The starting design is an 80-residue minibinder that lays two helices against the small subunit of 3-isopropylmalate dehydratase.

Target sequence: MAIAHVYQRDNVNTDEIIPARYLNTDNVEELASHCMEDLDPDFMKKAKAGDVVVCGEDFGCGSSREHAVWAIQGAKLSAVIANSFARIFYRNCIDCGFYPIELPDANKVINDGDDIDIDFKAGIIKSNTQDKEIEFKPLPDFALKIIEDGGLLDHIAKK

Starting binder sequence: HHLNVEAMTPEEIQEGLKEYRFILGLAEGWYANYYKGHLEMLSNASEEDREEIRERFRRFRRKFLHAKQILLDEIEQLEQ

Predicted complex (target, then binder):
């Protein structure tokens, strides 16, 4: 069970995901405690492990630094769902072992507070709140394996 | 990490080489981006934070070098 936190925003940048004032440390727990702070200062007060964030176009634009992904992973989110992602952020997600779901009209077809279940291999989001299934294009099998193994370097070490 | 090259068809060998070279390229690209970010963090860090930043980079570098060696060994076996 995951709750969707939906924002009607395009171009949510890495500074909104993890403010630059916190980037003087690599402490993942500290970064996570400020996850999404400049987009929604209440996010970490209401988010629970396994929840998802849903946004519009070009999520993760701005800086290429991985701290935004680390903050999201430290917050224990199961995925981020967006109409599209900035290219470098998308790659950082896979490299770090975090699933970026591309879904057309994501923040229109998923409502804030929806209770959802995600089948990452099948590419299906089941909305229990809306009683419907939403299809998305799943990552290729090789990328899914990287994520399942905890990231690219852990994936290589398991081979 | 056992690869049985003698049991592989020529087509399986070529697919293996393509996969390992692709993955190696991804890993090297990630290392380059990580290193660039590391230098930025280190240059802006207070003295109190600097050793933690170095320790995190050393951990990443060790994992990267280990992974790179695995990939190079597998590629070498397939190219023999």
């Amino acid at each position: 069970m995951a709750i969707a936190h939906v924002y009607q925003r395009d171009n949510v940048n890495t500074d909104e995901i993890i403010p630059a004032r916190y980037l003087n440390t690599d402490n993942v727990e500290e970064l996570a405690s400020h996850c999404m702070e400049d987009l929604d200062p209440d996010f970490m007060k209401k988010a629970k492990a396994g929840d998802v964030v849903v946004c519009g176009e070009d999520f993760g634009c701005g800086s290429s630094r991985e701290h935004a992904v680390w903050a999201i992973q430290g917050a224990k989110l199961s995925a981020v769902i967006a109409n599209s992602f900035a290219r470098i952020f998308y790659r950082n997600c896979i490299d770090c072992g975090f699933y970026p779901i591309e879904l057309p009209d994501a923040n229109k077809v998923i409502n804030d507070g929806d209770d959802i279940d995600i089948d990452f291999k099948a590419g299906i989001i089941k909305s229990n709140t809306q009683d419907k299934e939403i299809e998305f294009k799943p990552l290729p099998d090789f990328a899914l394996k990287i994520i399942e193994d905890g990231g690219l370097l852990d994936h290589i070490a398991k081979k | 990490h056992h690869l049985n090259v003698e049991a592989m068809t020529p087509e399986e060998i070529q697919e293996g080489l393509k996969e390992y070279r692709f993955i190696l390229g991804l890993a090297e690209g990630w290392y380059a981006n990580y290193y660039k970010g590391h230098l930025e963090m280190l240059s802006n860090a207070s003295e109190e934070d600097r050793e933690e930043i170095r320790e995190r980079f050393r951990r990443f570098r060790r994992k990267f070098l280990h992974a790179k060696q695995i990939l190079l060994d597998e590629i070498e076996q397939l190219e023999q």

From the binder's first helix, F22 rests on target F142, I23 meets target I156, and W30 hydrogen-bonds to target E66. The second helix covers target L153 and I156. Every structure here, and every gain, loss or neutral effect, is a computational estimate rather than a measurement. Each step makes one swap in the parent, the best binder up to that point.

Problem: What does Q77E, near the end of the second helix, do?

Solution: Predicted binding is unchanged. Neither glutamine nor glutamate keeps a steady contact with the target, which probably explains why the added charge matters little.

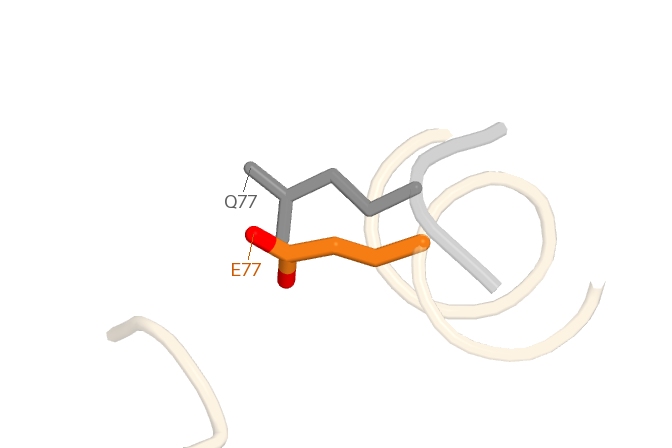
Q77E, with the old side chain gray and the new one orange; target residues, blue in close-ups, are too distant to appear here. The close-ups each come from a single predicted structure, whose polar contacts are dashed; the text goes by what most predictions agree on, which may be fewer bonds.

Problem: How does F60Y, which adds a hydroxyl to a ring on the second helix, fare?

Solution: It is predicted to weaken binding. Phenylalanine lies against target L153, whereas the tyrosine variant cannot be placed with confidence. A polar group may be unwelcome beside that leucine.

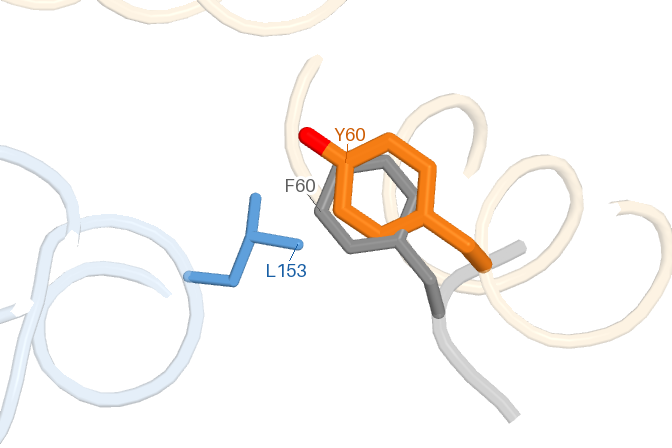
F60Y beside target L153.

Problem: What follows from I70M, further along that helix?

Solution: Predicted binding is reduced. Isoleucine touches target I156, and with methionine no reliable pose emerges. Both are hydrophobic, so the compact, branched shape may be what counts.

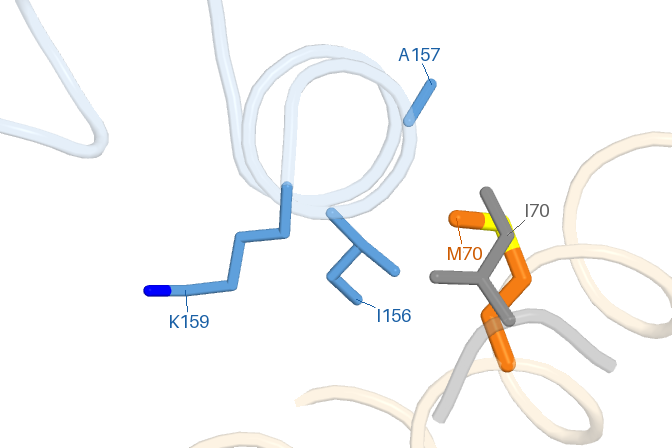
I70M with target I156, A157 and K159.

Problem: Does H1E, at the binder's N-terminus, make a difference?

Solution: The swap is computed to be neutral. Histidine hydrogen-bonds to the backbone of target A157 and K159, while glutamate only grazes K159. New contacts elsewhere, including a salt bridge from binder R56 to target D26, may compensate.

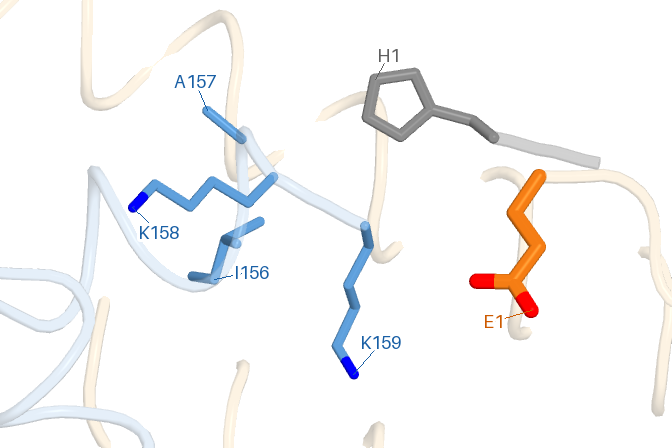
H1E near target I156 through K159.

Problem: What happens with I23R in the first helix?

Solution: Predicted binding stays about level. Packing against target I156 gives way to glancing contact with H155 and I156. The binder also trades a hydrogen bond to target R91 for one to N92, perhaps an even exchange.

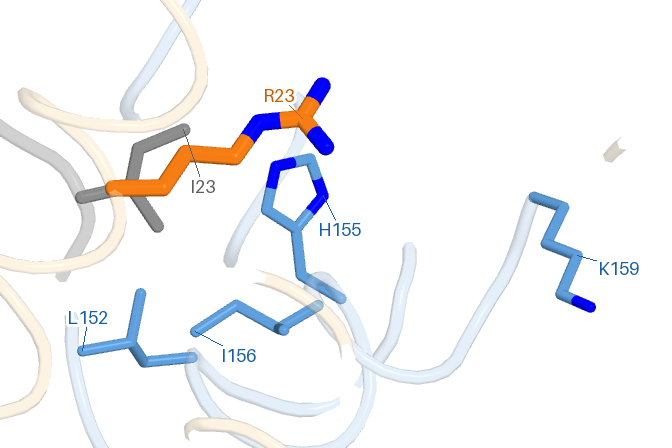
I23R with target L152, H155, I156 and K159.

Problem: How does H1F affect the design?

Solution: It is predicted to be harmless, with no benefit. Phenylalanine settles on target H155, and histidine's hydrogen bonds disappear, as does the salt bridge from binder E19 to target K159. These links to the target's tail appear dispensable.

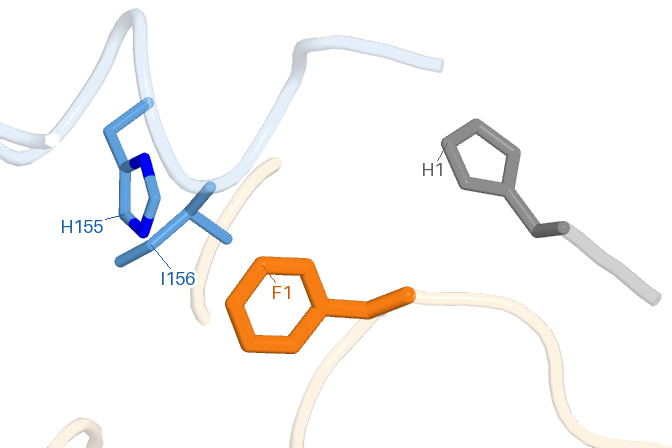
H1F near target H155 and I156, with the old binder overlaid on the new pose.

Problem: What does I23Y do in the first helix?

Solution: Predicted binding is greatly improved, and this variant becomes the parent. Where isoleucine meets only target I156, tyrosine also reaches I146, L152, H155 and K159, and hydrogen-bonds to H155. Its broad ring probably fills space that neither isoleucine nor flexible arginine occupies well.

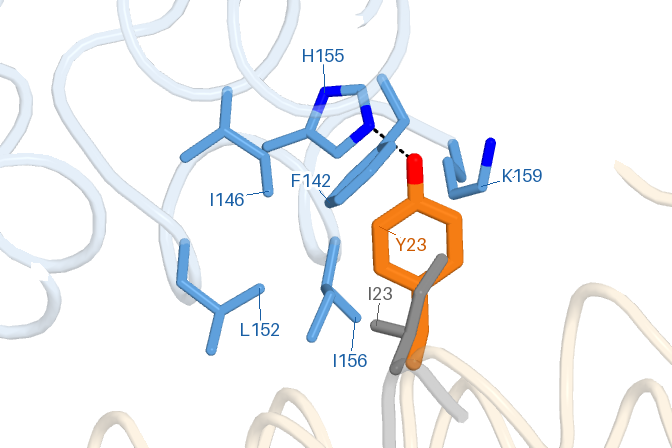
I23Y among target F142, I146, L152, H155, I156 and K159.

Problem: What about A27L, one helical turn along?

Solution: This swap is computed to be unfavorable. Alanine only brushes the target. Leucine presses against target L152 and I156, but binder Y23 loses those same contacts, suggesting that the two side chains compete for room.

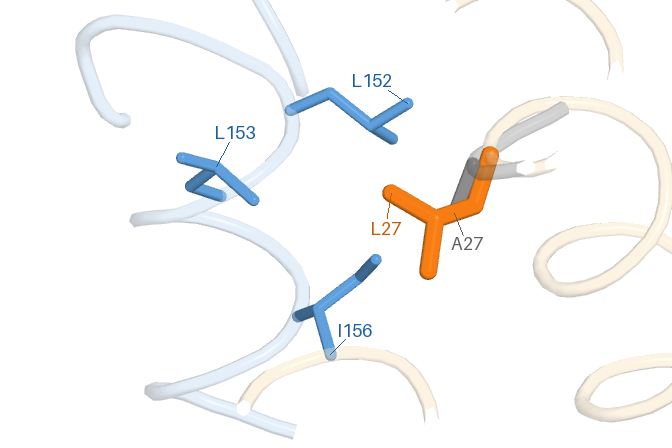
A27L with target L152, L153 and I156.

Problem: How does the second helix respond to I70Y?

Solution: The swap is predicted to impair binding. In this parent, isoleucine rests on target A157. Tyrosine meets target I156 and K159 instead, while binder M41 loses target L23. As with methionine, a longer side chain may disturb how the helix sits.

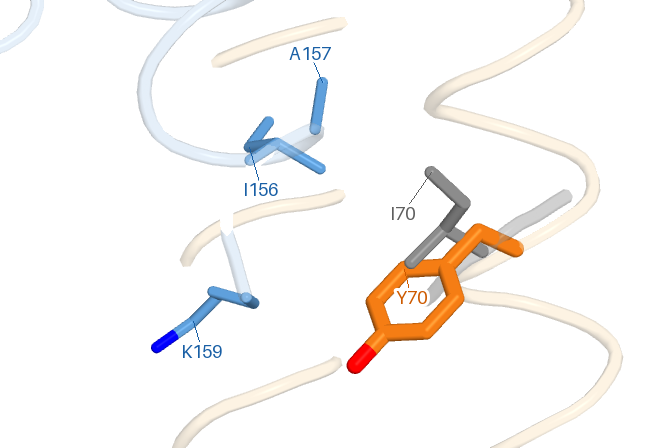
I70Y beside target I156, A157 and K159.

Problem: What is the effect of F22V in the first helix?

Solution: Predicted binding is reduced. Both side chains touch target F142, but valine offers less surface and no aromatic ring. That may account for the decline, along with binder Y23 shifting from target L152 toward F142.

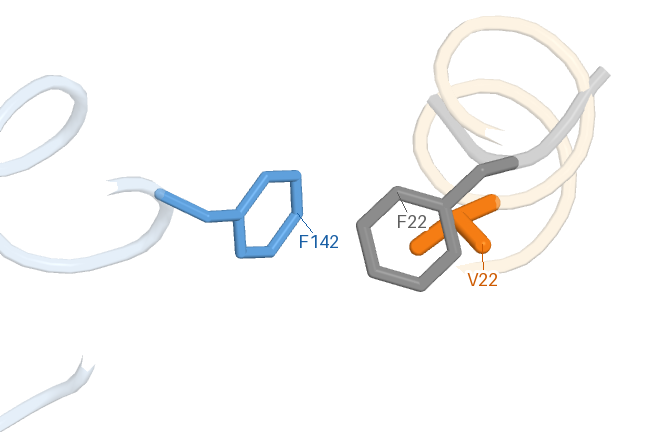
F22V next to target F142.

Problem: Where does Y23V leave the design?

Solution: It is predicted to weaken binding severely. Tyrosine spans the patch around target L152, H155 and I156, while the valine variant has no trustworthy placement. Valine is presumably too short to do the ring's work.

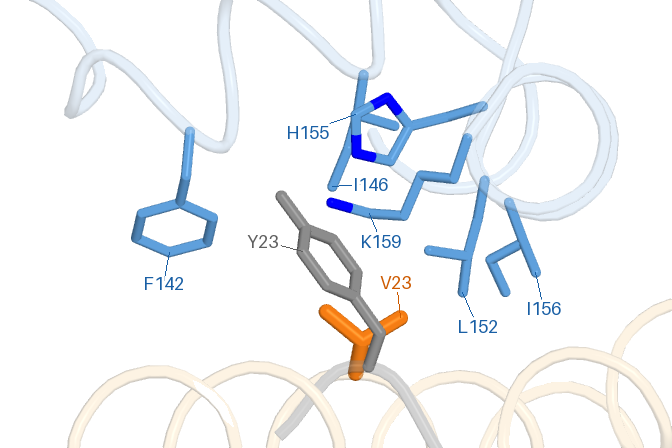
Y23V among target F142, I146, L152, H155, I156 and K159.

Problem: What comes of W30H, also in the first helix?

Solution: Predicted binding is improved, and the swap is carried forward. Histidine keeps tryptophan's hydrogen bond to target E66 and its packing against D95, L152 and L153, while binder F64 gains contact with target L153. A smaller, more polar ring may suit this border between acidic and hydrophobic residues.

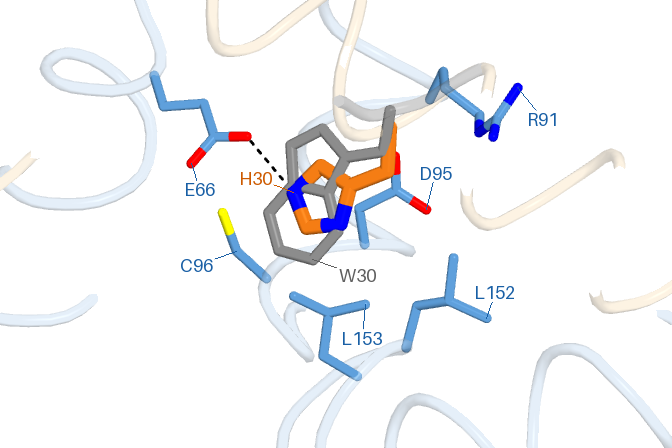
W30H with target E66, R91, D95, C96, L152 and L153.

Problem: How does A67Y, in the second helix, turn out?

Solution: It is predicted to be very harmful. Alanine sits directly against target I156, and the tyrosine variant yields no dependable pose. A gap that fits a methyl group probably cannot take a ring.

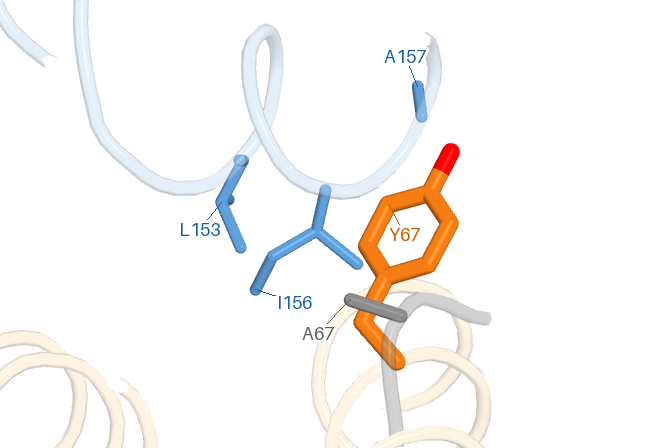
A67Y near target L153, I156 and A157.

Problem: What does Y34R change in the first helix?

Solution: Predicted binding is essentially unchanged. Like tyrosine, arginine lies against target E66 and W70, and it adds a salt bridge to E66. The binder loses other contacts with target N24 and W70, which may cancel the benefit.

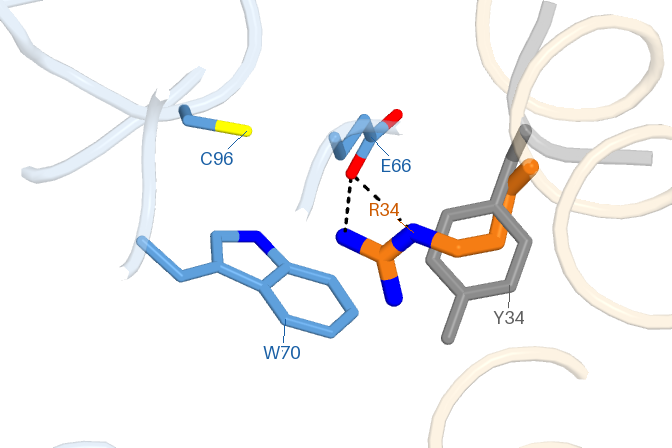
Y34R with target E66, W70 and C96.

Problem: Back at the N-terminus, what does H1M do?

Solution: Its computed effect is neutral. Methionine still touches target K159 but gives up histidine's hydrogen bond to that backbone and its contact with target K158. This position again seems to contribute little.

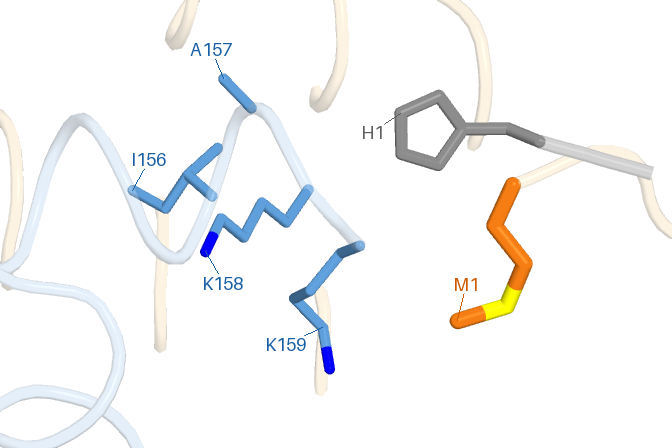
H1M near target I156 through K159.

Problem: What results from M41V, late in the first helix?

Solution: It is predicted to strengthen binding, so it joins the parent. Valine keeps methionine's contact with target H67 and exchanges target L23 for T25. Binder N33 gains hydrogen bonds to target S64 and E66, although bonds to target S63 and N24 are lost elsewhere. The shorter side chain may let the helix settle more favorably.

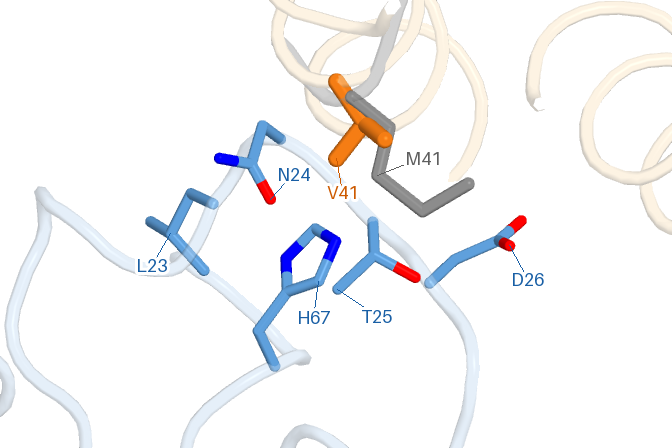
M41V with target L23 through D26 and H67, the old binder overlaid on the new pose.

Problem: How does the first helix take L26A?

Solution: Predicted binding holds about steady. Leucine lies on target L152, which alanine scarcely reaches, and binder N33 loses its hydrogen bonds to target S64 and E66. The contacts do not explain why this costs so little.

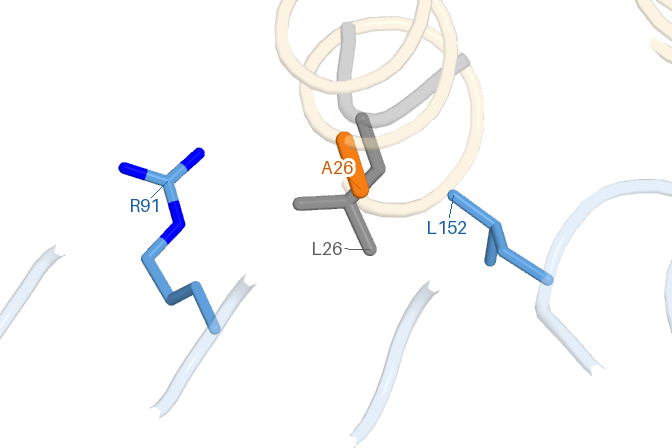
L26A beside target R91 and L152.

Problem: What does E40V, which removes a charge from that helix, do?

Solution: It is predicted to be harmless, and the parent stays. A salt bridge to target R65 becomes packing against the same residue. Binder N33 again loses its bonds to target S64 and E66, suggesting that they alone do not explain the gain from M41V.

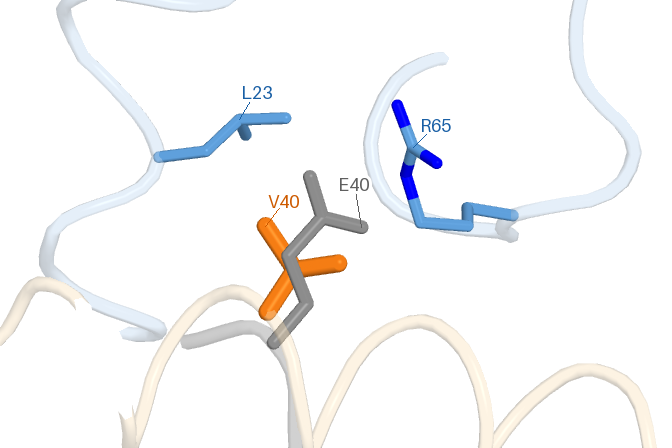
E40V with target L23 and R65.

The best design of the series carries I23Y, W30H and M41V. Its predicted binding is greatly improved over the start, and its interface is modelled with confidence.

Final binder sequence: HHLNVEAMTPEEIQEGLKEYRFYLGLAEGHYANYYKGHLEVLSNASEEDREEIRERFRRFRRKFLHAKQILLDEIEQLEQ

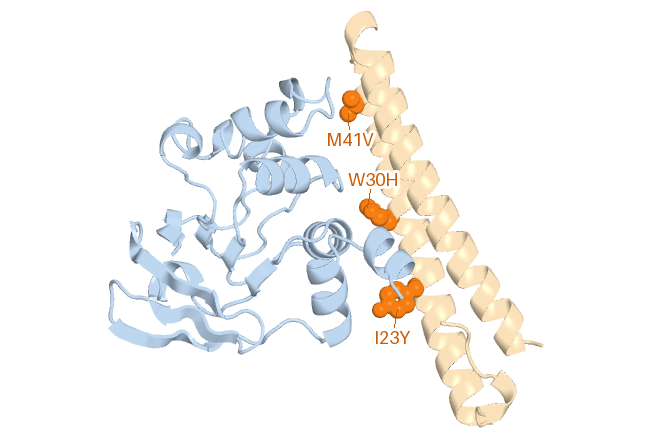
The final complex, with the target pale blue, the binder pale orange and the side chains that differ from the start as orange spheres.

Against this target, the predictions favor close coverage of its hydrophobic L152, L153 and I156. Tyrosine at binder position 23 brings the largest gain. A compact hydrogen-bonding ring at position 30 suits target E66, a short branched side chain at 41 suits target T25 and H67, and phenylalanines at 22 and 60 suit target F142 and L153, respectively.

The predictions also favor keeping binder positions 27 and 67 small and retaining isoleucine at 70. They argue against extra bulk at those sites, a hydroxyl on the ring at 60, and shrinking 22 or 23 to valine. Binder positions 1, 26, 34, 40 and 77 tolerate the swaps tried, even when a salt bridge comes or goes, so side-chain fit appears to matter more here than added charge pairs.